Substitutions in a nanobody modelled against Blumeria graminis Bgt-51729

The starting design is a 113-residue nanobody that lies across a helix and a neighbouring strand of its target, Bgt-51729 from Blumeria graminis. All structures and outcomes here come from computation, and none has been measured. Residues are numbered sequentially along each chain, without an antibody numbering scheme.

Target sequence: MKFLGAASTGAITSLLLLVPAALGTQVYTCYRSQPLSKALIDDLARYATADQVYENDPGYGDRQVHKTHRFSKNKDATGSVDYLIQIVGPQNTIMVFEYSSHSWLECPLS

Starting design: QVQLQESGGGLVQPGGSLRLSCAASGTIISLNLMGWYRQAPGKERELVASIDPRGSINYAESVEGRFTISRDNVKNTLYLQMNSLKPEDTAMYYCRDLDTESWGQGTQVTVSS

Structure prediction before any mutation:
């Protein structure tokens, strides 16, 4: 009547379904906040402008930051989270950052 | 659980104005990134205006200077004032809560002479 650890192993197989059918759904994974969908970031990146590229932004001088856009979202009961979108380099690559602990932390696309 | 109900669409002549409203429940719009999207026939949906929790507002170039996004935090309602309307503004307009990625059902705006 008791399900053994092997049954638990079978339940772990069910955990793999969480990774899944999201192959067409890429997200930016941030350190403290919820993932940001690529579709959302693509929409917001259209607001990026060259007149708000600052010397204290991540990668300034190194990555050829062309344009930026800054926005906030609700995080949870503790308040909002600030984000930075950069359009960088010769291929106009989008990079996303979350502001945490007095610095911009990159949210990698996956 | 999040519900967004748009209203205020209609038929208007070029140069006219409309004000769209989006009544929200199950979410608090002053805490979230909120936006108006539109989709014209045969085109992809486009984000035309947004307002974030800090009150930062952004517009697509095609509507900047003509459209104004605002909110009433007491009524929990998002607005889009659309002035100087053009035939190319003809579209279904959608309110979206960008934090929860929730959509309203849309309201039609038709600008024709």
């Amino acid at each position: 009547m008791k399900f053994l650890g092997a049954a638990s192993t079978g339940a772990i197989t069910s955990l793999l379904l969480l990774v899944p059918a999201a192959l067409g759904t890429q997200v930016y994974t941030c350190y403290r906040s919820q993932p940001l969908s690529k579709a959302l970031i693509d929409d917001l990146a259209r607001y990026a402008t060259a007149d708000q590229v600052y010397e204290n932004d991540p990668g300034y001088g190194d990555r050829q930051v062309h344009k930026t856009h800054r926005f906030s979202k609700n995080k949870d009961a503790t308040g909002s989270v600030d984000y930075l979108i950069q359009i960088v380099g010769p291929q106009n690559t989008i990079m996303v950052f979350e502001y945490s602990s007095h610095s911009w932390l990159e949210c990698p696309l996956s | 659980q999040v519900q967004l109900q748009e209203s205020g669409g209609g038929l208007v002549q070029p140069g006219g104005s409309l004000r769209l409203s989006c009544a929200a429940s199950g979410t608090i719009i002053s805490l979230n990134l909120m936006g108006w999207y539109r989709q014209a026939p045969g085109k992809e949906r486009e984000l035309v205006a947004s307002i974030d929790p800090r009150g930062s507002i952004n517009y697509a170039e095609s509507v900047e200077g003509r459209f104004t996004i605002s909110r009433d935090n007491v009524k929990n309602t998002l607005y889009l004032q659309m002035n100087s309307l053009k035939p190319e503004d003809t579209a279904m307009y959608y309110c979206r809560d960008l934090d929860t990625e929730s959509w309203g059902q849309g309201t039609q705006v038709t600008v024709s002479s």

On the helix, the binder's framework residues Tyr37 and Leu47 meet target Asp43, while Leu47, Ser50 and Asn58 rest against target Tyr47. Binder Leu33, in CDR1, lies between helix and strand, touching target Leu44, Phe71 and Lys73, and Asn32 hydrogen-bonds to target Asn74. In CDR2, Asp52, Pro53 and Arg54 gather around target Ser72, with Arg54 also forming a salt bridge to target Asp82. In CDR3, Leu98 touches target Leu40, Asp99 pairs with target Lys73, and Glu101 hydrogen-bonds to target Ser37. Each step modifies the current lead, initially this design.

Step 1 introduces Ser50→Leu and Pro53→Val, which, judged against the current lead, confer essentially no change in predicted binding. Leu50 keeps the serine's contact with target Tyr47 and adds Leu44, while Val53 touches target Ser72 and Lys73 as proline does. Hydrogen bonds to target Tyr47 and Ser80 appear and others to Lys73 and Asn74 disappear, so gains and losses may cancel. Neither substitution is kept.

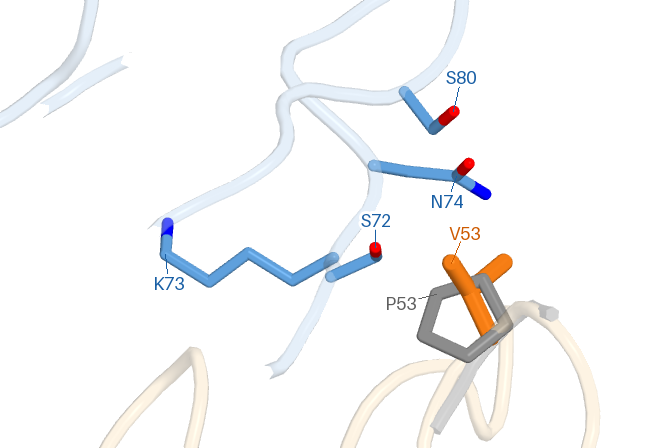
Pro53→Val beside target Ser72, Lys73, Asn74 and Ser80, with the old side chain gray, the new one orange and target residues blue. The close-ups each come from a single predicted structure, whose polar contacts are dashed; the description keeps to bonds found in a majority of the models.

In step 2, the modelled interface after Asp52→Tyr and Asp99→Gln is plausibly less stable. Tyr52 reaches target His69 and Phe71 but gives up the aspartate's hydrogen bond to the Ser72 backbone. Gln99 still bonds to the backbone of target Asn74 but, being neutral, cannot form the salt bridge with Lys73. Either loss could be responsible, and the lead stands.

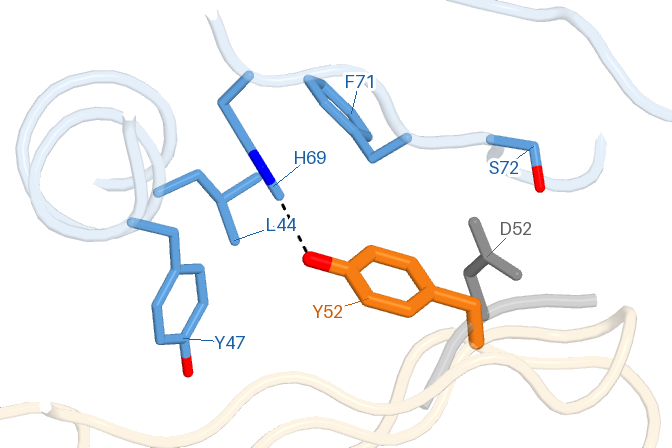
Asp52→Tyr with target Leu44, Tyr47, His69, Phe71 and Ser72.

In simulations of step 3, the variant carrying Asn32→Thr and Glu101→Gly binds far less favorably than the current lead. It cannot be placed reliably on the target, so its contacts are unknown. The replaced side chains hydrogen-bond to target Asn74 and Ser37, respectively, and may help hold the binder in position. The variant is set aside.

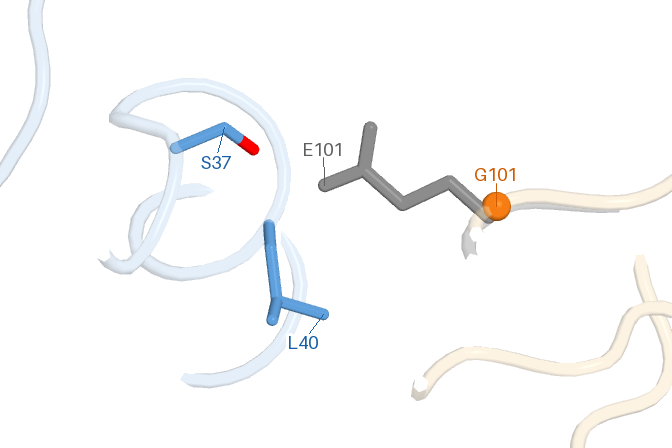
Glu101→Gly with target Ser37 and Leu40.

Step 4 pairs Asn58→His with Arg96→Ser, a change predicted to enhance affinity. His58 keeps the contact with target Tyr47 and adds His69, a setting that could suit a flat ring. Arg96 only grazes target Asp43, and Ser96 makes no lasting contact. Binder Arg45 now forms a salt bridge with Asp43, perhaps because a competing positive charge is gone, and the backbones of binder Leu47 and Ala49 bond to target Tyr47. Although binder Asp99 loses its salt bridge, the pair becomes the current lead.

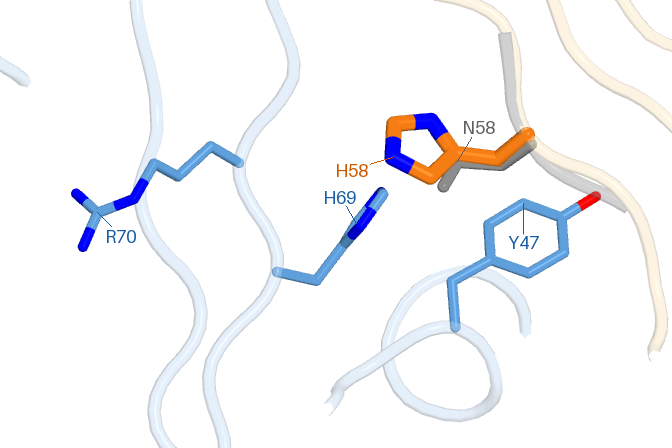
Asn58→His with target Tyr47, His69 and Arg70.

Once Leu33→Phe and Pro53→Asn are in the sequence at step 5, affinity is expected to be higher. Phe33 meets the same target residues as leucine (Leu44, Phe71 and Lys73), and its larger ring may fill that space more fully. Proline cannot donate hydrogen bonds, whereas Asn53 bonds to target Ser72, Asn74 and Ser80 and to the backbone of Lys73. The salt bridge from binder Asp99 also returns. Both substitutions are carried forward, with their separate contributions unresolved.

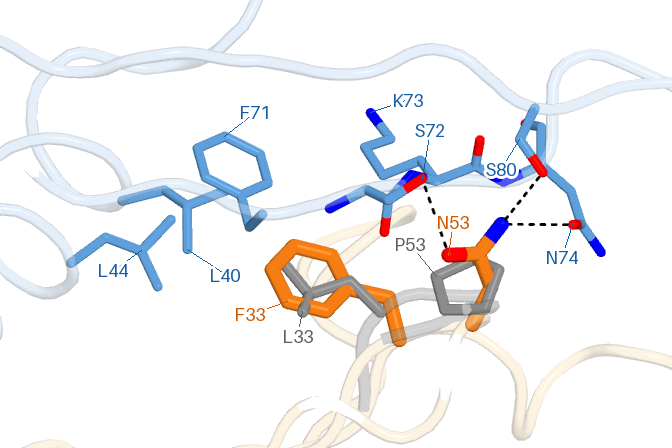
Pro53→Asn and Leu33→Phe with target Leu40, Leu44, Phe71, Ser72, Lys73, Asn74 and Ser80.

At step 6, Asn32→Ser and Ile57→Lys confer greatly diminished predicted binding relative to the current lead. Asn32 rests against target Asn74, and the shorter serine loses that contact, although the backbone of binder Leu31 picks up a hydrogen bond there. Neither residue at position 57 engages the target consistently, which makes position 32 the likelier cause. The lead is unchanged.

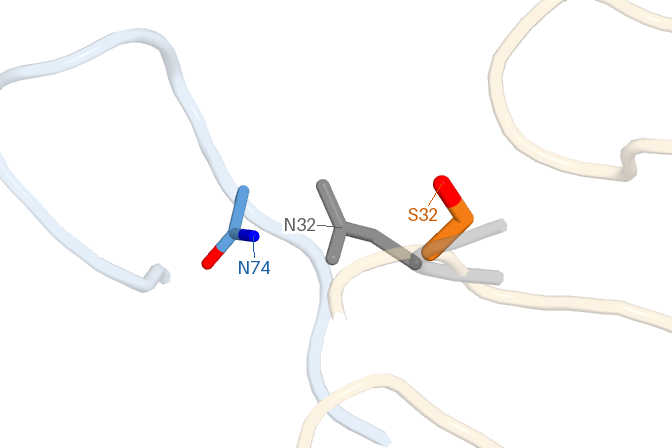
Asn32→Ser beside target Asn74.

Step 7 restores two starting residues through Phe33→Leu and His58→Asn, and the computed interface is plausibly much less stable. Leu33 now touches only target Leu44, losing Phe71 and Lys73, and binder Asn32 parts from target Asn74. Asn58 retains both of the histidine's partners, target Tyr47 and His69. The contacts therefore point mainly to the missing ring at position 33, and the lead keeps Phe33 and His58.

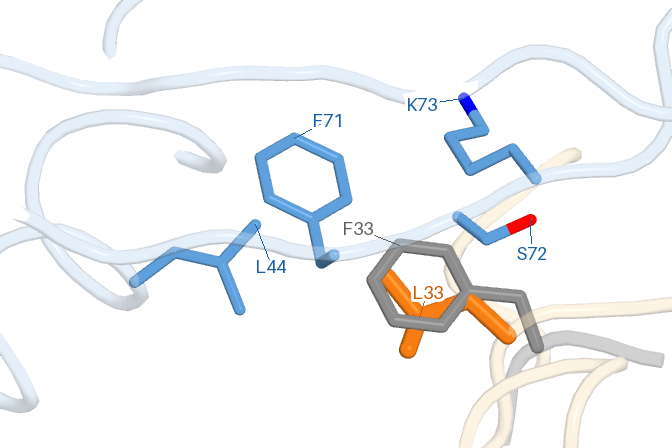
Phe33→Leu with target Leu44, Phe71, Ser72 and Lys73, the old binder laid onto the new pose.

Simulated in complex with the target, the step 8 variant, Asn32→His with Tyr59→Thr, binds far less favorably than the current lead. His32 fails to hold the asparagine's contact with target Asn74, while position 59 only brushes target Tyr47 before and after. A larger polar residue thus seems no better a replacement for Asn32 than a smaller one, though Thr59 may contribute. Both are discarded.

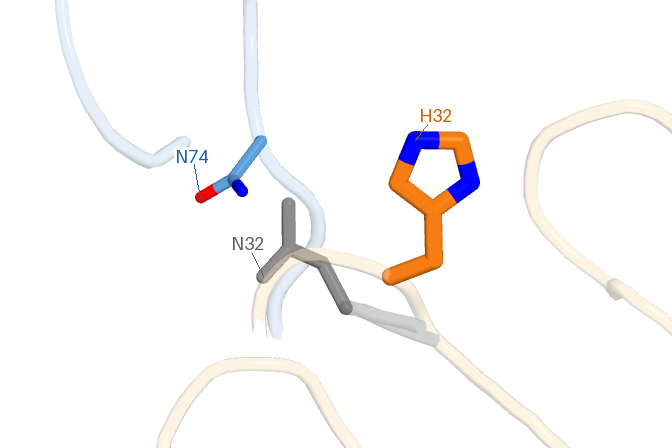
Asn32→His beside target Asn74.

Step 9 combines Ile29→Thr and Ser50→Arg, a change predicted to reduce affinity sharply. Position 29 has no stable target contact in either form. Arg50 reaches target Leu44 and hydrogen-bonds to His69, but both it and binder His58 are now off target Tyr47, and binder Arg45 and Leu47 lose contacts with target Asp43. Since leucine is accommodated here in step 1, the trouble may be arginine's length and charge against the helix. The lead is retained.

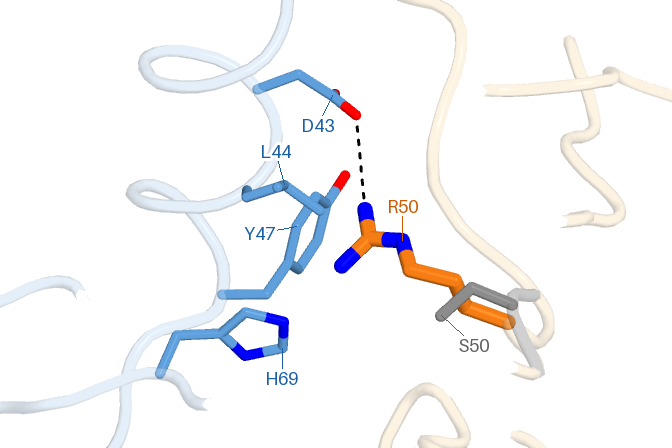
Ser50→Arg with target Asp43, Leu44, Tyr47 and His69.

With Asn32→Ser and Asp99→Gln in place at step 10, affinity is expected to be much lower. Ser32 again loses target Asn74. Gln99 touches target Lys73 and Asn74 and bonds to the latter's backbone, but forfeits the salt bridge to Lys73. These added neutral contacts appear not to cover the two losses, and the variant is dropped.

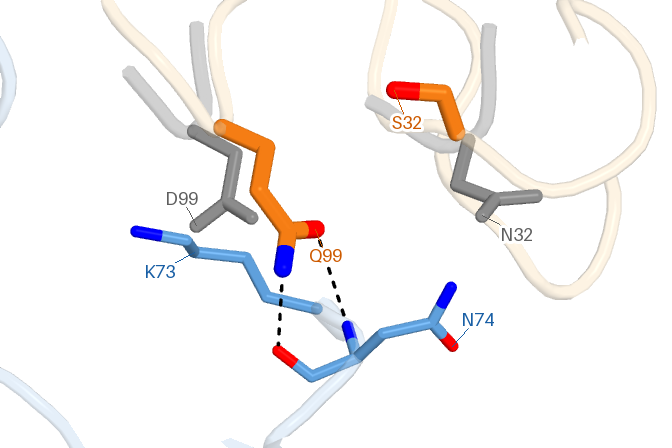
Asp99→Gln and Asn32→Ser with target Lys73 and Asn74.

In step 11, Ile29→Leu and Ile57→Lys, judged against the current lead, confer improved predicted binding. Neither position holds a target contact before or after, and binder Asp52 merely exchanges packing against target Ser72 for a hydrogen bond to it. The contacts do not explain the gain, which could arise indirectly from loop shape. The pair becomes the current lead, and its tolerance of Lys57 further implicates Ser32 in step 6.

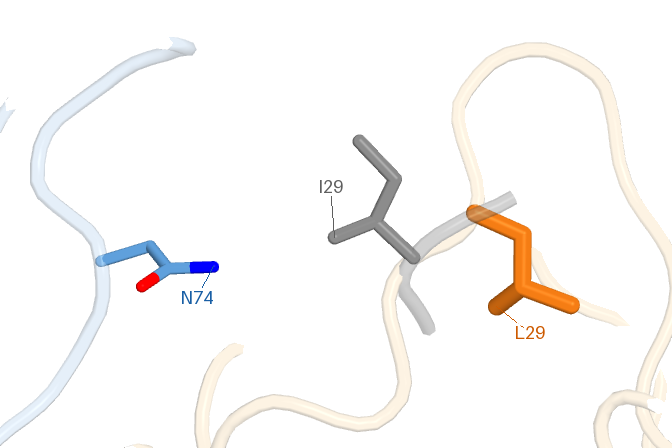
Ile29→Leu with target Asn74.

After Asn32→Leu and Phe33→Tyr in step 12, the modelled interface is plausibly far less stable. Leucine is close to asparagine in size but lacks its amide, and position 32 loses both its packing on target Asn74 and its hydrogen bond to that residue's backbone. Tyr33 keeps target Leu44, Phe71 and Lys73, though its hydroxyl may be awkward in this largely nonpolar space. Binder Ala49, Asp52 and Asn53 also lose hydrogen bonds. Neither substitution is adopted.

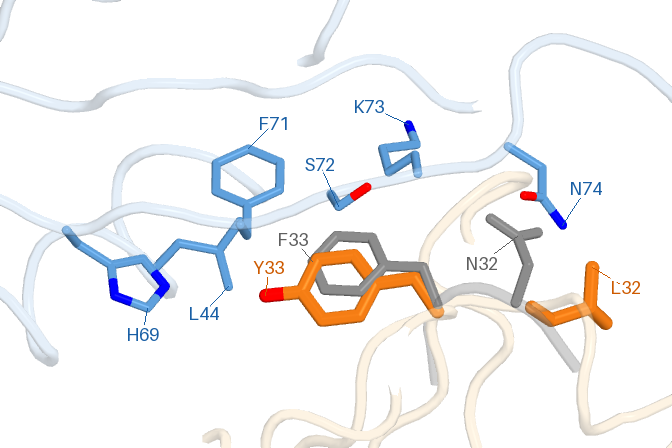
Phe33→Tyr and Asn32→Leu with target Leu44, His69, Phe71, Ser72, Lys73 and Asn74.

In the step 13 simulations, the variant with Arg54→Gln and Tyr59→Arg binds about as favorably as the current lead. Gln54 gives up the salt bridge to target Asp82 and the hydrogen bond to Ser72, but still lies against Ser72 and gains a bond to Ser80. Position 59 remains at the fringe of target Tyr47. The salt bridge thus seems dispensable when a long polar side chain finds another partner. The lead stays as it is.

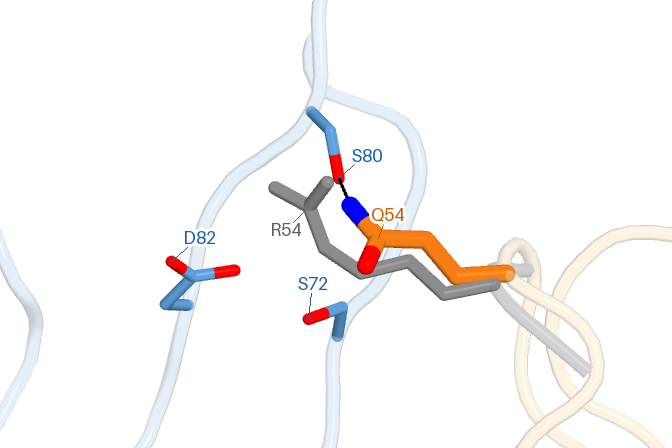
Arg54→Gln with target Ser72, Ser80 and Asp82, the old binder laid onto the new pose.

Step 14 alters the same positions with Arg54→Gly and Tyr59→Trp, a change predicted to reduce affinity greatly. Gly54 offers only a backbone hydrogen bond to target Ser72, without packing or a link to Asp82, and binder Asn32, Asp52 and Asn53 lose hydrogen bonds. Trp59, like tyrosine, hardly meets target Tyr47. Comparison with Gln54 suggests that a side chain is needed here to support the loop against the strand. The pair is rejected.

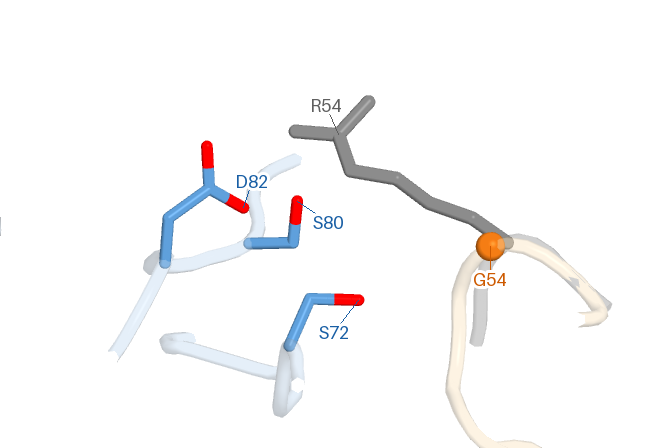
Arg54→Gly with target Ser72, Ser80 and Asp82.

Once Phe33→Ala and Ser50→Gly are made in step 15, affinity is expected to be far lower. The variant has no dependable modelled position on the target. Alanine removes the ring that spans target Leu44, Phe71 and Lys73, whereas Ser50 by now only skims target Tyr47. The ring is the more obvious loss, although glycine could also loosen the binder's fold. The lead is unchanged.

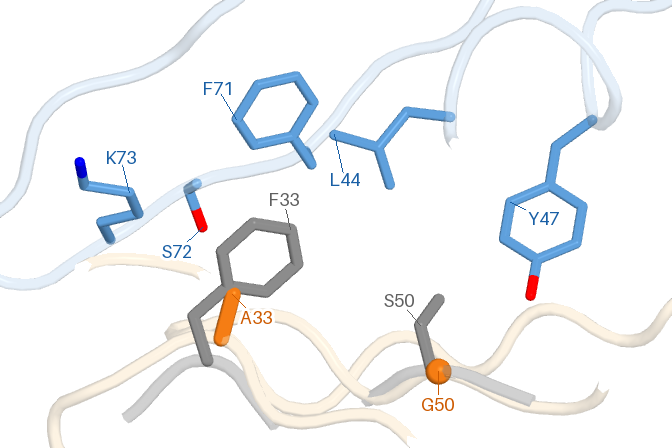
Phe33→Ala and Ser50→Gly with target Leu44, Tyr47, Phe71, Ser72 and Lys73, the variant laid onto the earlier design's pose.

At step 16, Phe33→Tyr and Arg54→Ser confer greatly diminished predicted binding against the current lead. Tyr33 again preserves the phenylalanine's partners, but Ser54 holds neither target Ser72 nor Asp82. Binder Asp52 and Asn53 lose hydrogen bonds to Ser72, and Asn32 loses its bond to target Asn74. This resembles the Gly54 result, though a cost from Tyr33 cannot be excluded. Neither is kept.

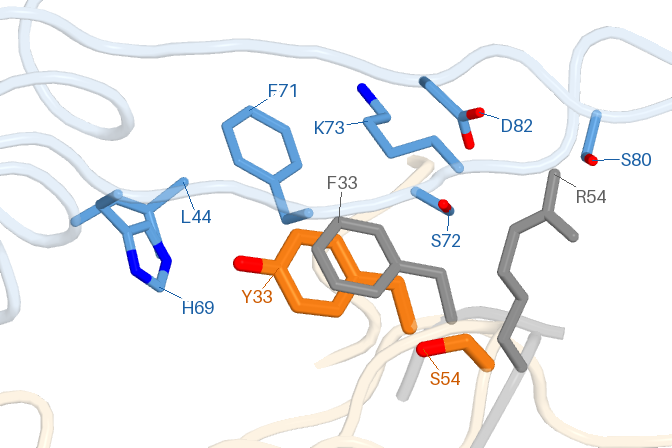
Phe33→Tyr and Arg54→Ser with target Leu44, His69, Phe71, Ser72, Lys73, Ser80 and Asp82.

The computed interface after Asn32→Tyr and Arg54→Phe, in step 17, is plausibly much less stable. The rings still touch target Asn74 and Ser72, respectively, but make none of the hydrogen bonds or the salt bridge of the residues they replace. Binder Asp52 also loses both its bonds to Ser72. Bulk alone appears insufficient on this polar surface, and the lead stands.

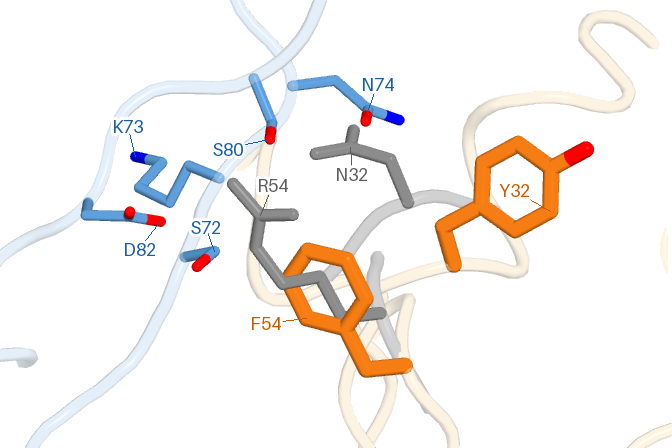
Arg54→Phe and Asn32→Tyr with target Ser72, Lys73, Asn74, Ser80 and Asp82.

In simulations of step 18, the variant with Phe33→Leu and Asp52→Gly binds far less favorably than the current lead. Leu33 reaches only target Leu44, as in step 7, and Gly52 loses the aspartate's bonds to the side chain and backbone of target Ser72. The binder shifts, and Asn32 separates from target Asn74, probably because two neighbouring supports weaken together. The variant is not retained.

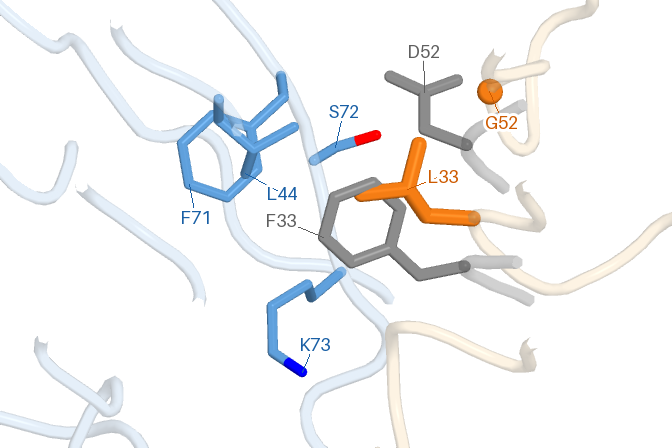
Phe33→Leu and Asp52→Gly with target Leu44, Phe71, Ser72 and Lys73.

The best design overall is the lead from step 11, carrying Ile29→Leu, Leu33→Phe, Pro53→Asn, Ile57→Lys, Asn58→His and Arg96→Ser. Its predicted binding is far better than that of the starting design, and its interface is modelled with confidence.

Final design: QVQLQESGGGLVQPGGSLRLSCAASGTILSLNFMGWYRQAPGKERELVASIDNRGSKHYAESVEGRFTISRDNVKNTLYLQMNSLKPEDTAMYYCSDLDTESWGQGTQVTVSS

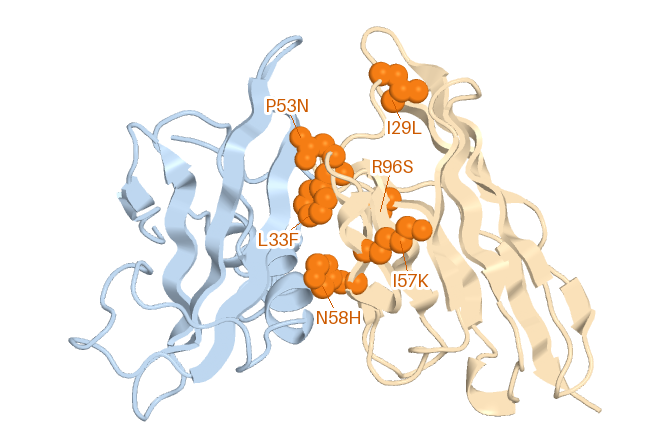
The whole final complex, with the target pale blue, the binder pale orange and the side chains that differ from the start as orange spheres.

For this target, the predictions favor a nonpolar anchor bordered by well-fitted polar side chains, although paired substitutions make each assignment an inference. The anchor is binder Phe33, set against target Leu44, Phe71 and Lys73. Along the target strand, they favor Asn32 against Asn74, Asp52 bonded to Ser72, and Asn53 linking Ser72, Lys73, Asn74 and Ser80. Binder position 54 appears to need a long polar side chain, either arginine reaching target Asp82 or glutamine reaching Ser80, and a negative charge at 99 complements target Lys73.

On the helix, the favored design places Tyr37 and Arg45 at target Asp43, and Leu47 and His58 at target Tyr47, while Leu98 and Glu101 cover target Leu40 and Ser37. Of these binder positions, only 58 and 101 are varied. Leu29, Lys57 and Ser96 accompany predicted gains without steady contacts of their own. The predictions argue against replacing Asn32, shrinking Phe33 or perhaps adding a hydroxyl to it, placing arginine at 50, using glycine or tyrosine at 52, and putting a very small or aromatic residue at 54.